The starting design was a nanobody modelled against a GFA family protein from Hyphomonas sp., with all three of its CDR loops touching the target.

Target sequence: MLQGGCLCGAVRFAGRGKPTGVTVCHCSICARWSGSPAITVEFEQGITFEGDVTWFRSSEWGERGFCPACGSTLFFRLTEGDYINVGAGFCDKAPAVPIITLEIHVDAQPGYYAFAGGAPRLTGEEFLARLESGKA

Starting nanobody: QVQLQESGGGLVQPGGSLRLSCAASGSSLRHSLLGWYRQDPGKGRELVALIKFSGSLEYAGSVKGRFTISRDNAKNTVYLEMSSLKPEDTAVYYCNAARLVRILDFRDFWGQGTQVTVSS

All structures here came from modelling, and every effect on binding was predicted from those models rather than measured. Residues are numbered sequentially along each chain, not by an antibody scheme.

CDR1 sat against target loops, with the binder's Ser28 and Arg30 engaging the target's Glu80. In CDR2, Phe53 packed against the target's Trp61 and the helical residues Leu131 and Glu132. CDR3 spanned a broad surface: its Arg99 formed a salt bridge with the target's Asp82, its Ile103 and Leu104 met hydrophobic side chains around the target's Phe127, and its Asp108 paired with the target's Lys135. Each variant was made from the running best, initially this design, and compared with it.

With H31Y in CDR1, predicted affinity decreased. The binder's His31 had packed against the target's Trp61 and Glu80 and hydrogen-bonded to Thr79 and the backbone of Glu60. Tyrosine may have been too large for this polar niche, although the variant could not be placed reliably enough to tell.

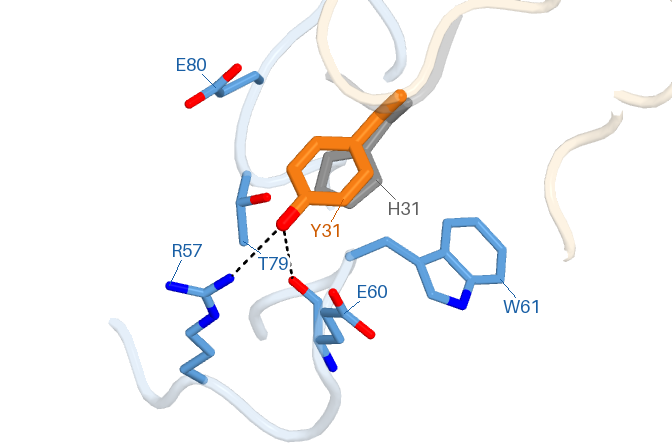
H31Y beside target Glu60, Trp61, Thr79 and Glu80, with the old side chain in gray, the new one in orange and target residues in blue. Each close-up shows one of several predicted models, with close polar atoms joined by dashes; the text counts only contacts that most of the models share.

R102N, in CDR3, seemed to diminish affinity in the prediction. The binder's Arg102 had lain along the target's Thr20 and Glu42 and hydrogen-bonded to the backbone of Glu44. Asparagine lacks both the reach and the positive charge, which plausibly mattered beside these glutamates. Its own position remained uncertain.

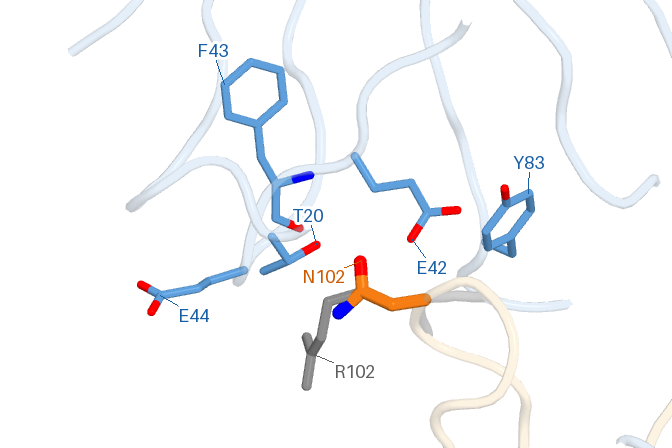
R102N near target Thr20, Glu42 and Glu44.

The computed call for L33N, A98Y and I103F together was a large loss. The binder's Leu33 and Ala98 had only grazed the target, whereas Ile103 had packed against the target's Thr23, Glu42, Leu102 and Phe127, with its backbone hydrogen-bonded to Glu42. A rigid ring might fit that site poorly, but no dependable complex emerged, and any of the replacements could have contributed.

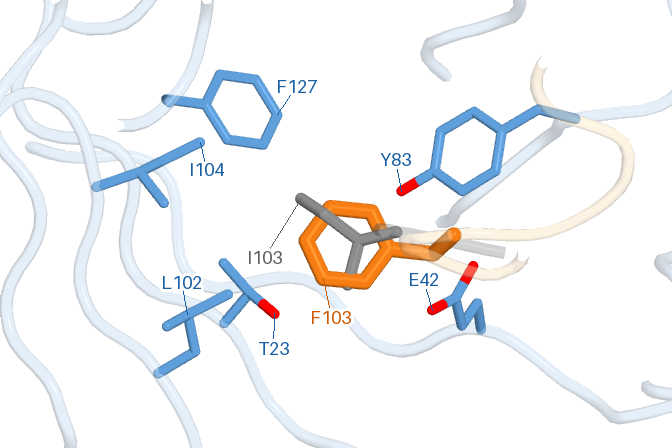
I103F among target Thr23, Glu42, Leu102 and Phe127.

Given R102Y, the binder was expected to bind much worse. Tyrosine offered bulk and a hydroxyl, but it could hardly imitate the flexible, charged arginine lying across the target's Thr20 and Glu42. The model settled on no convincing arrangement. Along with R102N, this suggested that hydrogen-bonding ability alone was insufficient here.

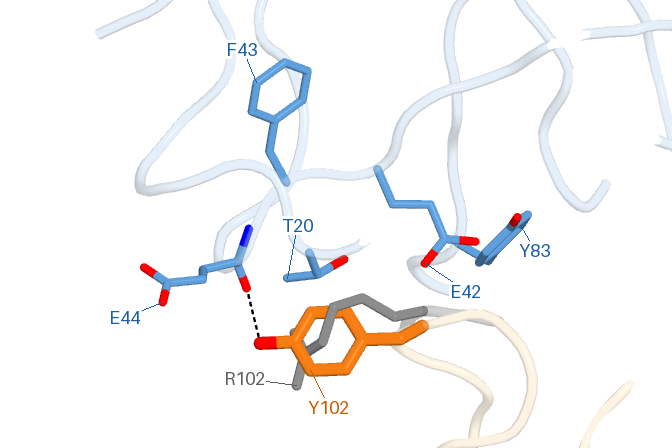
R102Y beside target Thr20, Glu42 and Glu44.

The variant combining L50N, F53L and R99V lost on predicted affinity. The binder's Leu50 had merely brushed the target's Glu132, while Phe53 had covered Trp61, Leu131 and Glu132. Its Arg99 had paired with the target's Asp82 and bonded to the backbone of Glu80, which a valine side chain cannot do. That was a plausible cost, but the replacements were confounded and the binding geometry unresolved.

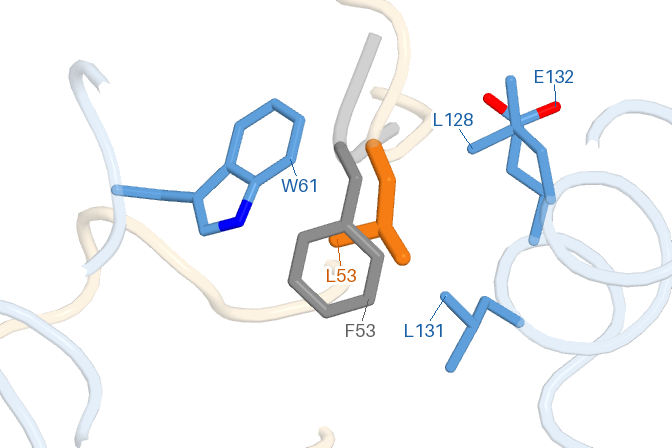
F53L near target Trp61, Leu128, Leu131 and Glu132.

With S27K in CDR1, predicted affinity increased. The binder's Ser27 had made no lasting contact, whereas lysine reached the target's Asp82 and formed a salt bridge. The binder's Arg30 and His31 stopped packing against the target's Glu80, but an added positive charge beside this acidic loop apparently outweighed that. S27K was carried forward into the running best.

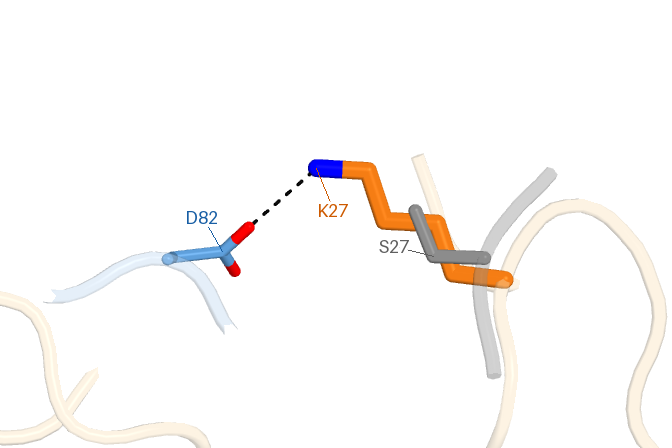
S27K with target Asp82.

F53L with R102K appeared to weaken modelled binding. At binder position 53, leucine kept the contacts with the target's Leu131 and Glu132 and added Leu128. Lys102 still lay against the target's Thr20 and Glu42 but lost the hydrogen bond to the Glu44 backbone, and the binder's His31 lost its bond to the Glu60 backbone. Arginine's branched tip may supply more than charge, although this pair could not isolate that effect.

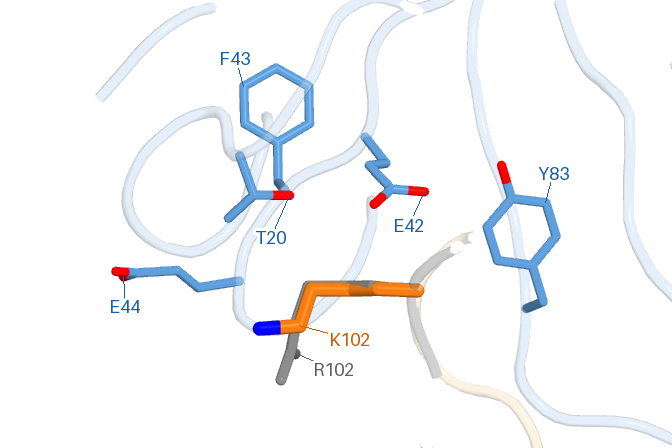
R102K near target Thr20, Glu42 and Glu44.

For R30S with R99K, the prediction was a large loss. The binder's Arg30 had formed a salt bridge with the target's Glu80, and Arg99 had bound Asp82 and the Glu80 backbone. Both new side chains only skimmed that loop, and the binder's Ser28 also lost its hydrogen bond to Glu80. The grip on the acidic loop seemed to loosen as a whole, even though position 99 stayed positive.

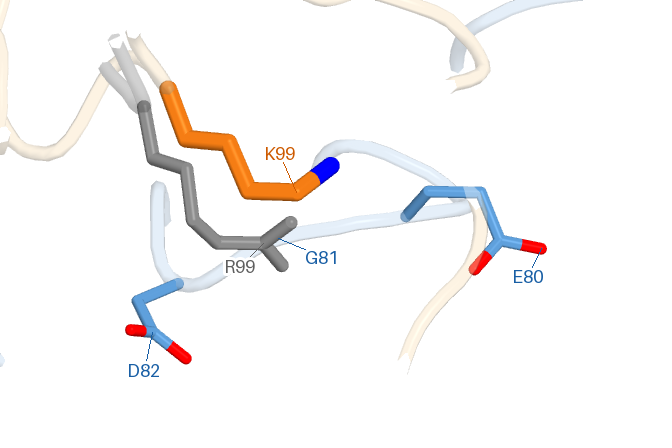
R99K beside target Glu80, Gly81 and Asp82.

Given S28A, F53N and D108H, the binder was predicted to bind worse. Ala28 had no hydroxyl to bond with the target's Glu80, and Asn53 gave up phenylalanine's hold on the target's Leu131 and Glu132. His108 exchanged a salt bridge with the target's Lys135 for packing against Lys135 and Ala136 and a hydrogen bond to the Gly134 backbone. The losses at positions 28 and 53 offered the likelier explanation.

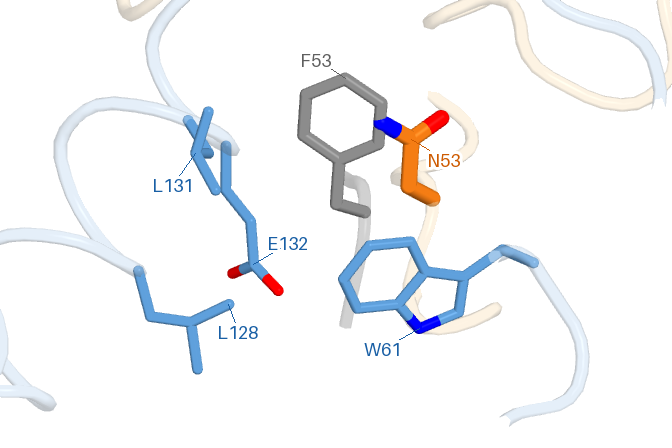
F53N near target Trp61, Leu131 and Glu132.

The I103F and L104Q variant fell behind the running best on computed affinity. Phe103 kept its backbone bond to the target's Glu42, but its packing shifted from Thr23 and Glu42 toward Arg130 and Leu131. Gln104 hydrogen-bonded to the target's Ser133 and the Arg130 backbone while losing leucine's contact with Phe127. The new polar bonds apparently did not repay the disturbed hydrophobic fit.

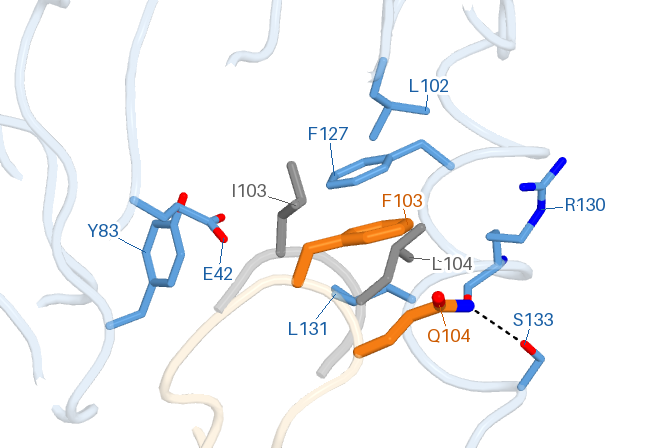
I103F and L104Q among target Glu42, Leu102, Phe127, Arg130, Leu131 and Ser133.

With V101L in CDR3, predicted affinity declined. Valine had lightly touched the target's Asp82 and Tyr83, and leucine was equally peripheral, near Glu44 and Tyr83. Elsewhere, CDR1 gained contacts with the target's Glu80, while the binder's Phe106 lost contact with the target's Lys135. These changes did not clearly explain the result.

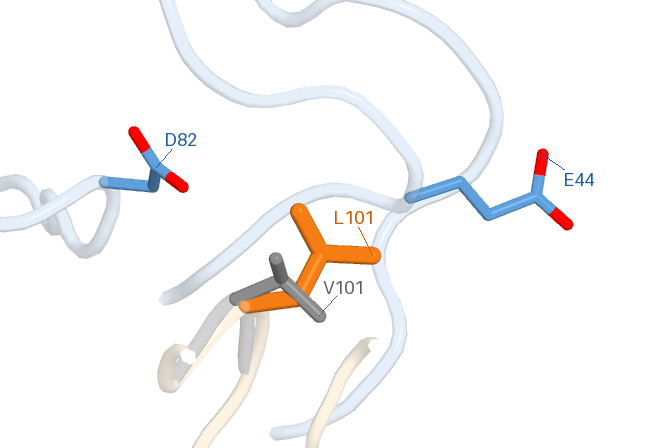
V101L near target Glu44 and Asp82.

A98Y with V101N seemed to diminish affinity sharply in the model, and no trustworthy placement was found. The binder's small Ala98 had packed against the target's Lys135, while Val101 lay at the margin of the interface. Crowding by tyrosine or a change in the shape of CDR3 could have been responsible.

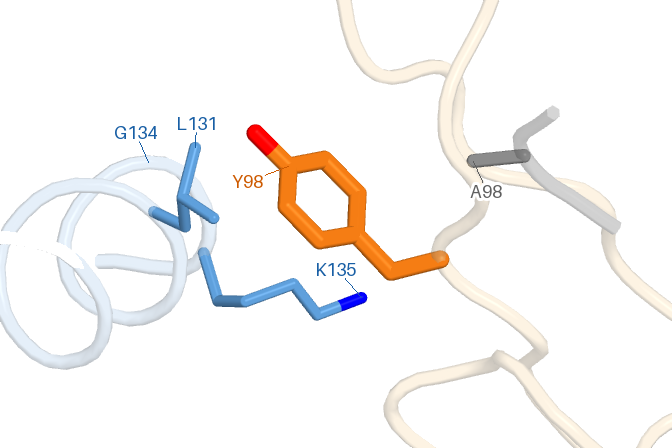
A98Y beside target Leu131, Gly134 and Lys135.

The computed call for A98P with V101A was a large loss. Proline restricts the backbone and removes an amide hydrogen, while alanine trims away valine's branching. Since the original residues had touched the target only modestly, at Lys135, Asp82 and Tyr83, a distorted CDR3 was a reasonable guess. The modelled complex was too uncertain to confirm it.

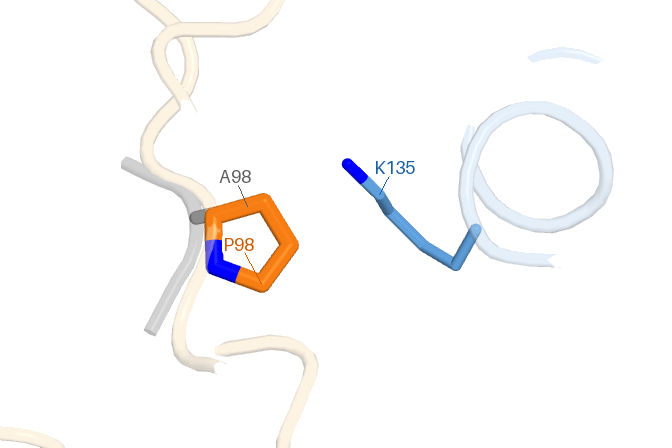
A98P near target Lys135.

Given H31N, D105E and F106L, the binder was expected to bind better. Asn31 traded histidine's hydrogen bond to the target's Glu60 backbone for bonds to the backbones of Trp61 and Thr79, while still packing against Trp61. A compact amide is well suited to such backbone pairing. Glu105 brushed the target's Leu131, and Leu106 kept its packing there but lost Lys135. The binder's Leu104 also reached the target's Leu102. No single replacement could be credited, and all three entered the running best.

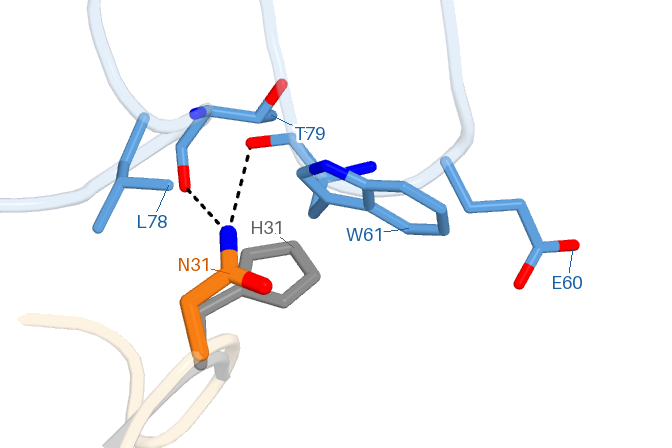
H31N among target Glu60, Trp61, Leu78 and Thr79.

Against this new running best, V101L tied on predicted affinity. Leucine only grazed the target's Tyr83, where valine had grazed both Tyr83 and Asp82. The replacement had been unfavorable earlier, so its cost appeared to depend on the surrounding design, and in neither setting did the extra carbon find useful packing. Valine was retained.

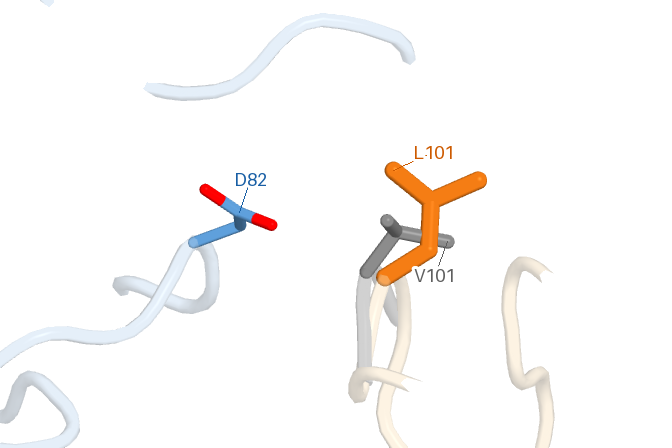
V101L near target Asp82.

With L104F and D108H, predicted affinity rose. Phe104 kept leucine's contacts with the target's Leu102, Phe127 and Arg130 and extended to Leu122 and Leu131, suggesting that this hydrophobic patch had room for a ring. His108 again bonded to the target's Gly134 backbone and packed against Lys135 and Ala136. The salt bridge from Asp108 disappeared, but the binder's Glu58 now paired with the target's Lys135, and framework Tyr37 engaged the target's Ala136. Some packing by the binder's Leu47, Ile103 and Leu106 was lost. Both replacements were carried forward, their separate contributions unknown.

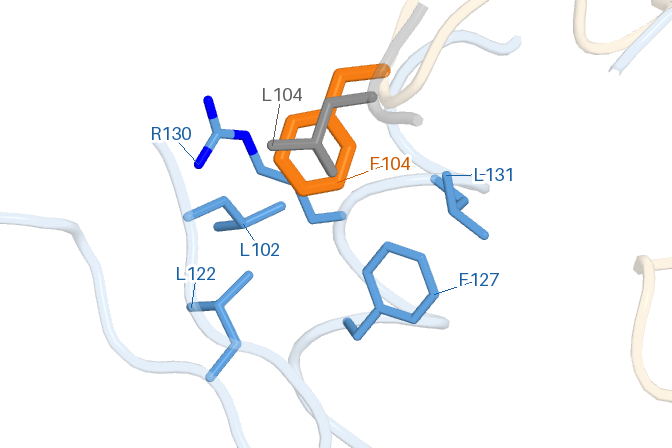
L104F among target Leu102, Leu122, Phe127, Arg130 and Leu131.

K27R, N96M and V101N together appeared to reduce computed affinity greatly. The binder's Lys27 had paired with the target's Asp82, while Asn96 and Val101 had only marginal contacts. Arginine preserved the charge, and without a credible binding geometry the cause remained open. V101N had now appeared twice in variants that fared very poorly, though never alone.

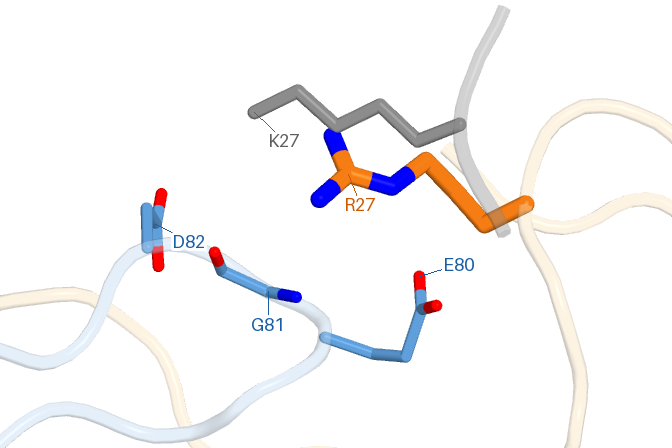
K27R beside target Glu80, Gly81 and Asp82.

For K27R, N31G and R102N, the prediction was a large loss. Arg27 kept the salt bridge to the target's Asp82 and added bonds to the backbones of Glu80 and Gly81, but the binder's Ser28 and Arg30 lost their polar bonds to Glu80. Gly31 gave up asparagine's hydrogen bonds and scarcely reached the target's Trp61. Asn102 bonded to the target's Phe43 and Glu44 backbones but no longer packed against Thr20 or Glu44. Weakening several anchors at once probably outweighed the new bonds.

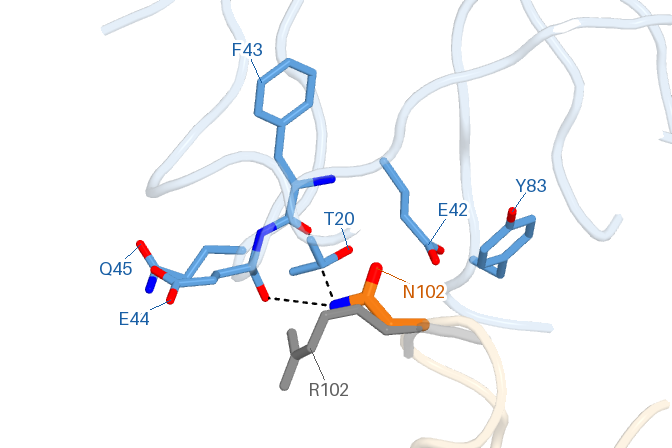
R102N near target Thr20, Glu42, Phe43 and Glu44.

The best design overall carried S27K, H31N, L104F, D105E, F106L and D108H. Its modelled interface was confident, and it was predicted to bind far better than the starting nanobody.

Final nanobody: QVQLQESGGGLVQPGGSLRLSCAASGKSLRNSLLGWYRQDPGKGRELVALIKFSGSLEYAGSVKGRFTISRDNAKNTVYLEMSSLKPEDTAVYYCNAARLVRIFELRHFWGQGTQVTVSS

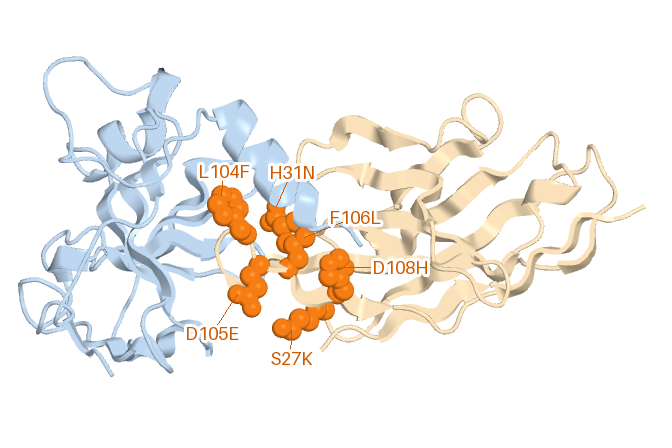
The whole final complex, with the target in pale blue, the binder in pale orange and side chains that differ from the start as orange spheres.

For this target, the predictions favored positive and polar side chains around its Glu80 and Asp82, supplied by the binder's Lys27, Ser28, Arg30 and Arg99. They favored a long, positive arginine at binder position 102, across the target's Thr20, Glu42 and Glu44, and a compact hydrogen-bonding residue at 31, beside the target's Trp61 and Thr79. The target's hydrophobic surface was best served by the binder's Phe53 against Leu131, Leu100 against Leu78 and Tyr83, branched Ile103 near Thr23 and Leu102, and aromatic Phe104 among Leu122, Phe127 and Leu131. Around the target's Lys135 and Ala136, the preferred design used the binder's His108, Glu58 and Tyr37.

The predictions disfavored tyrosine at binder position 31 and asparagine or tyrosine at 102. On evidence from combined replacements only, they also argued against exchanging the arginines at 30 and 99, making 53 or 104 polar, placing a ring at 103, and putting tyrosine or proline at 98. No tested replacement of the binder's Val101 appeared in an improved design, so even that lightly contacting position seemed best left alone.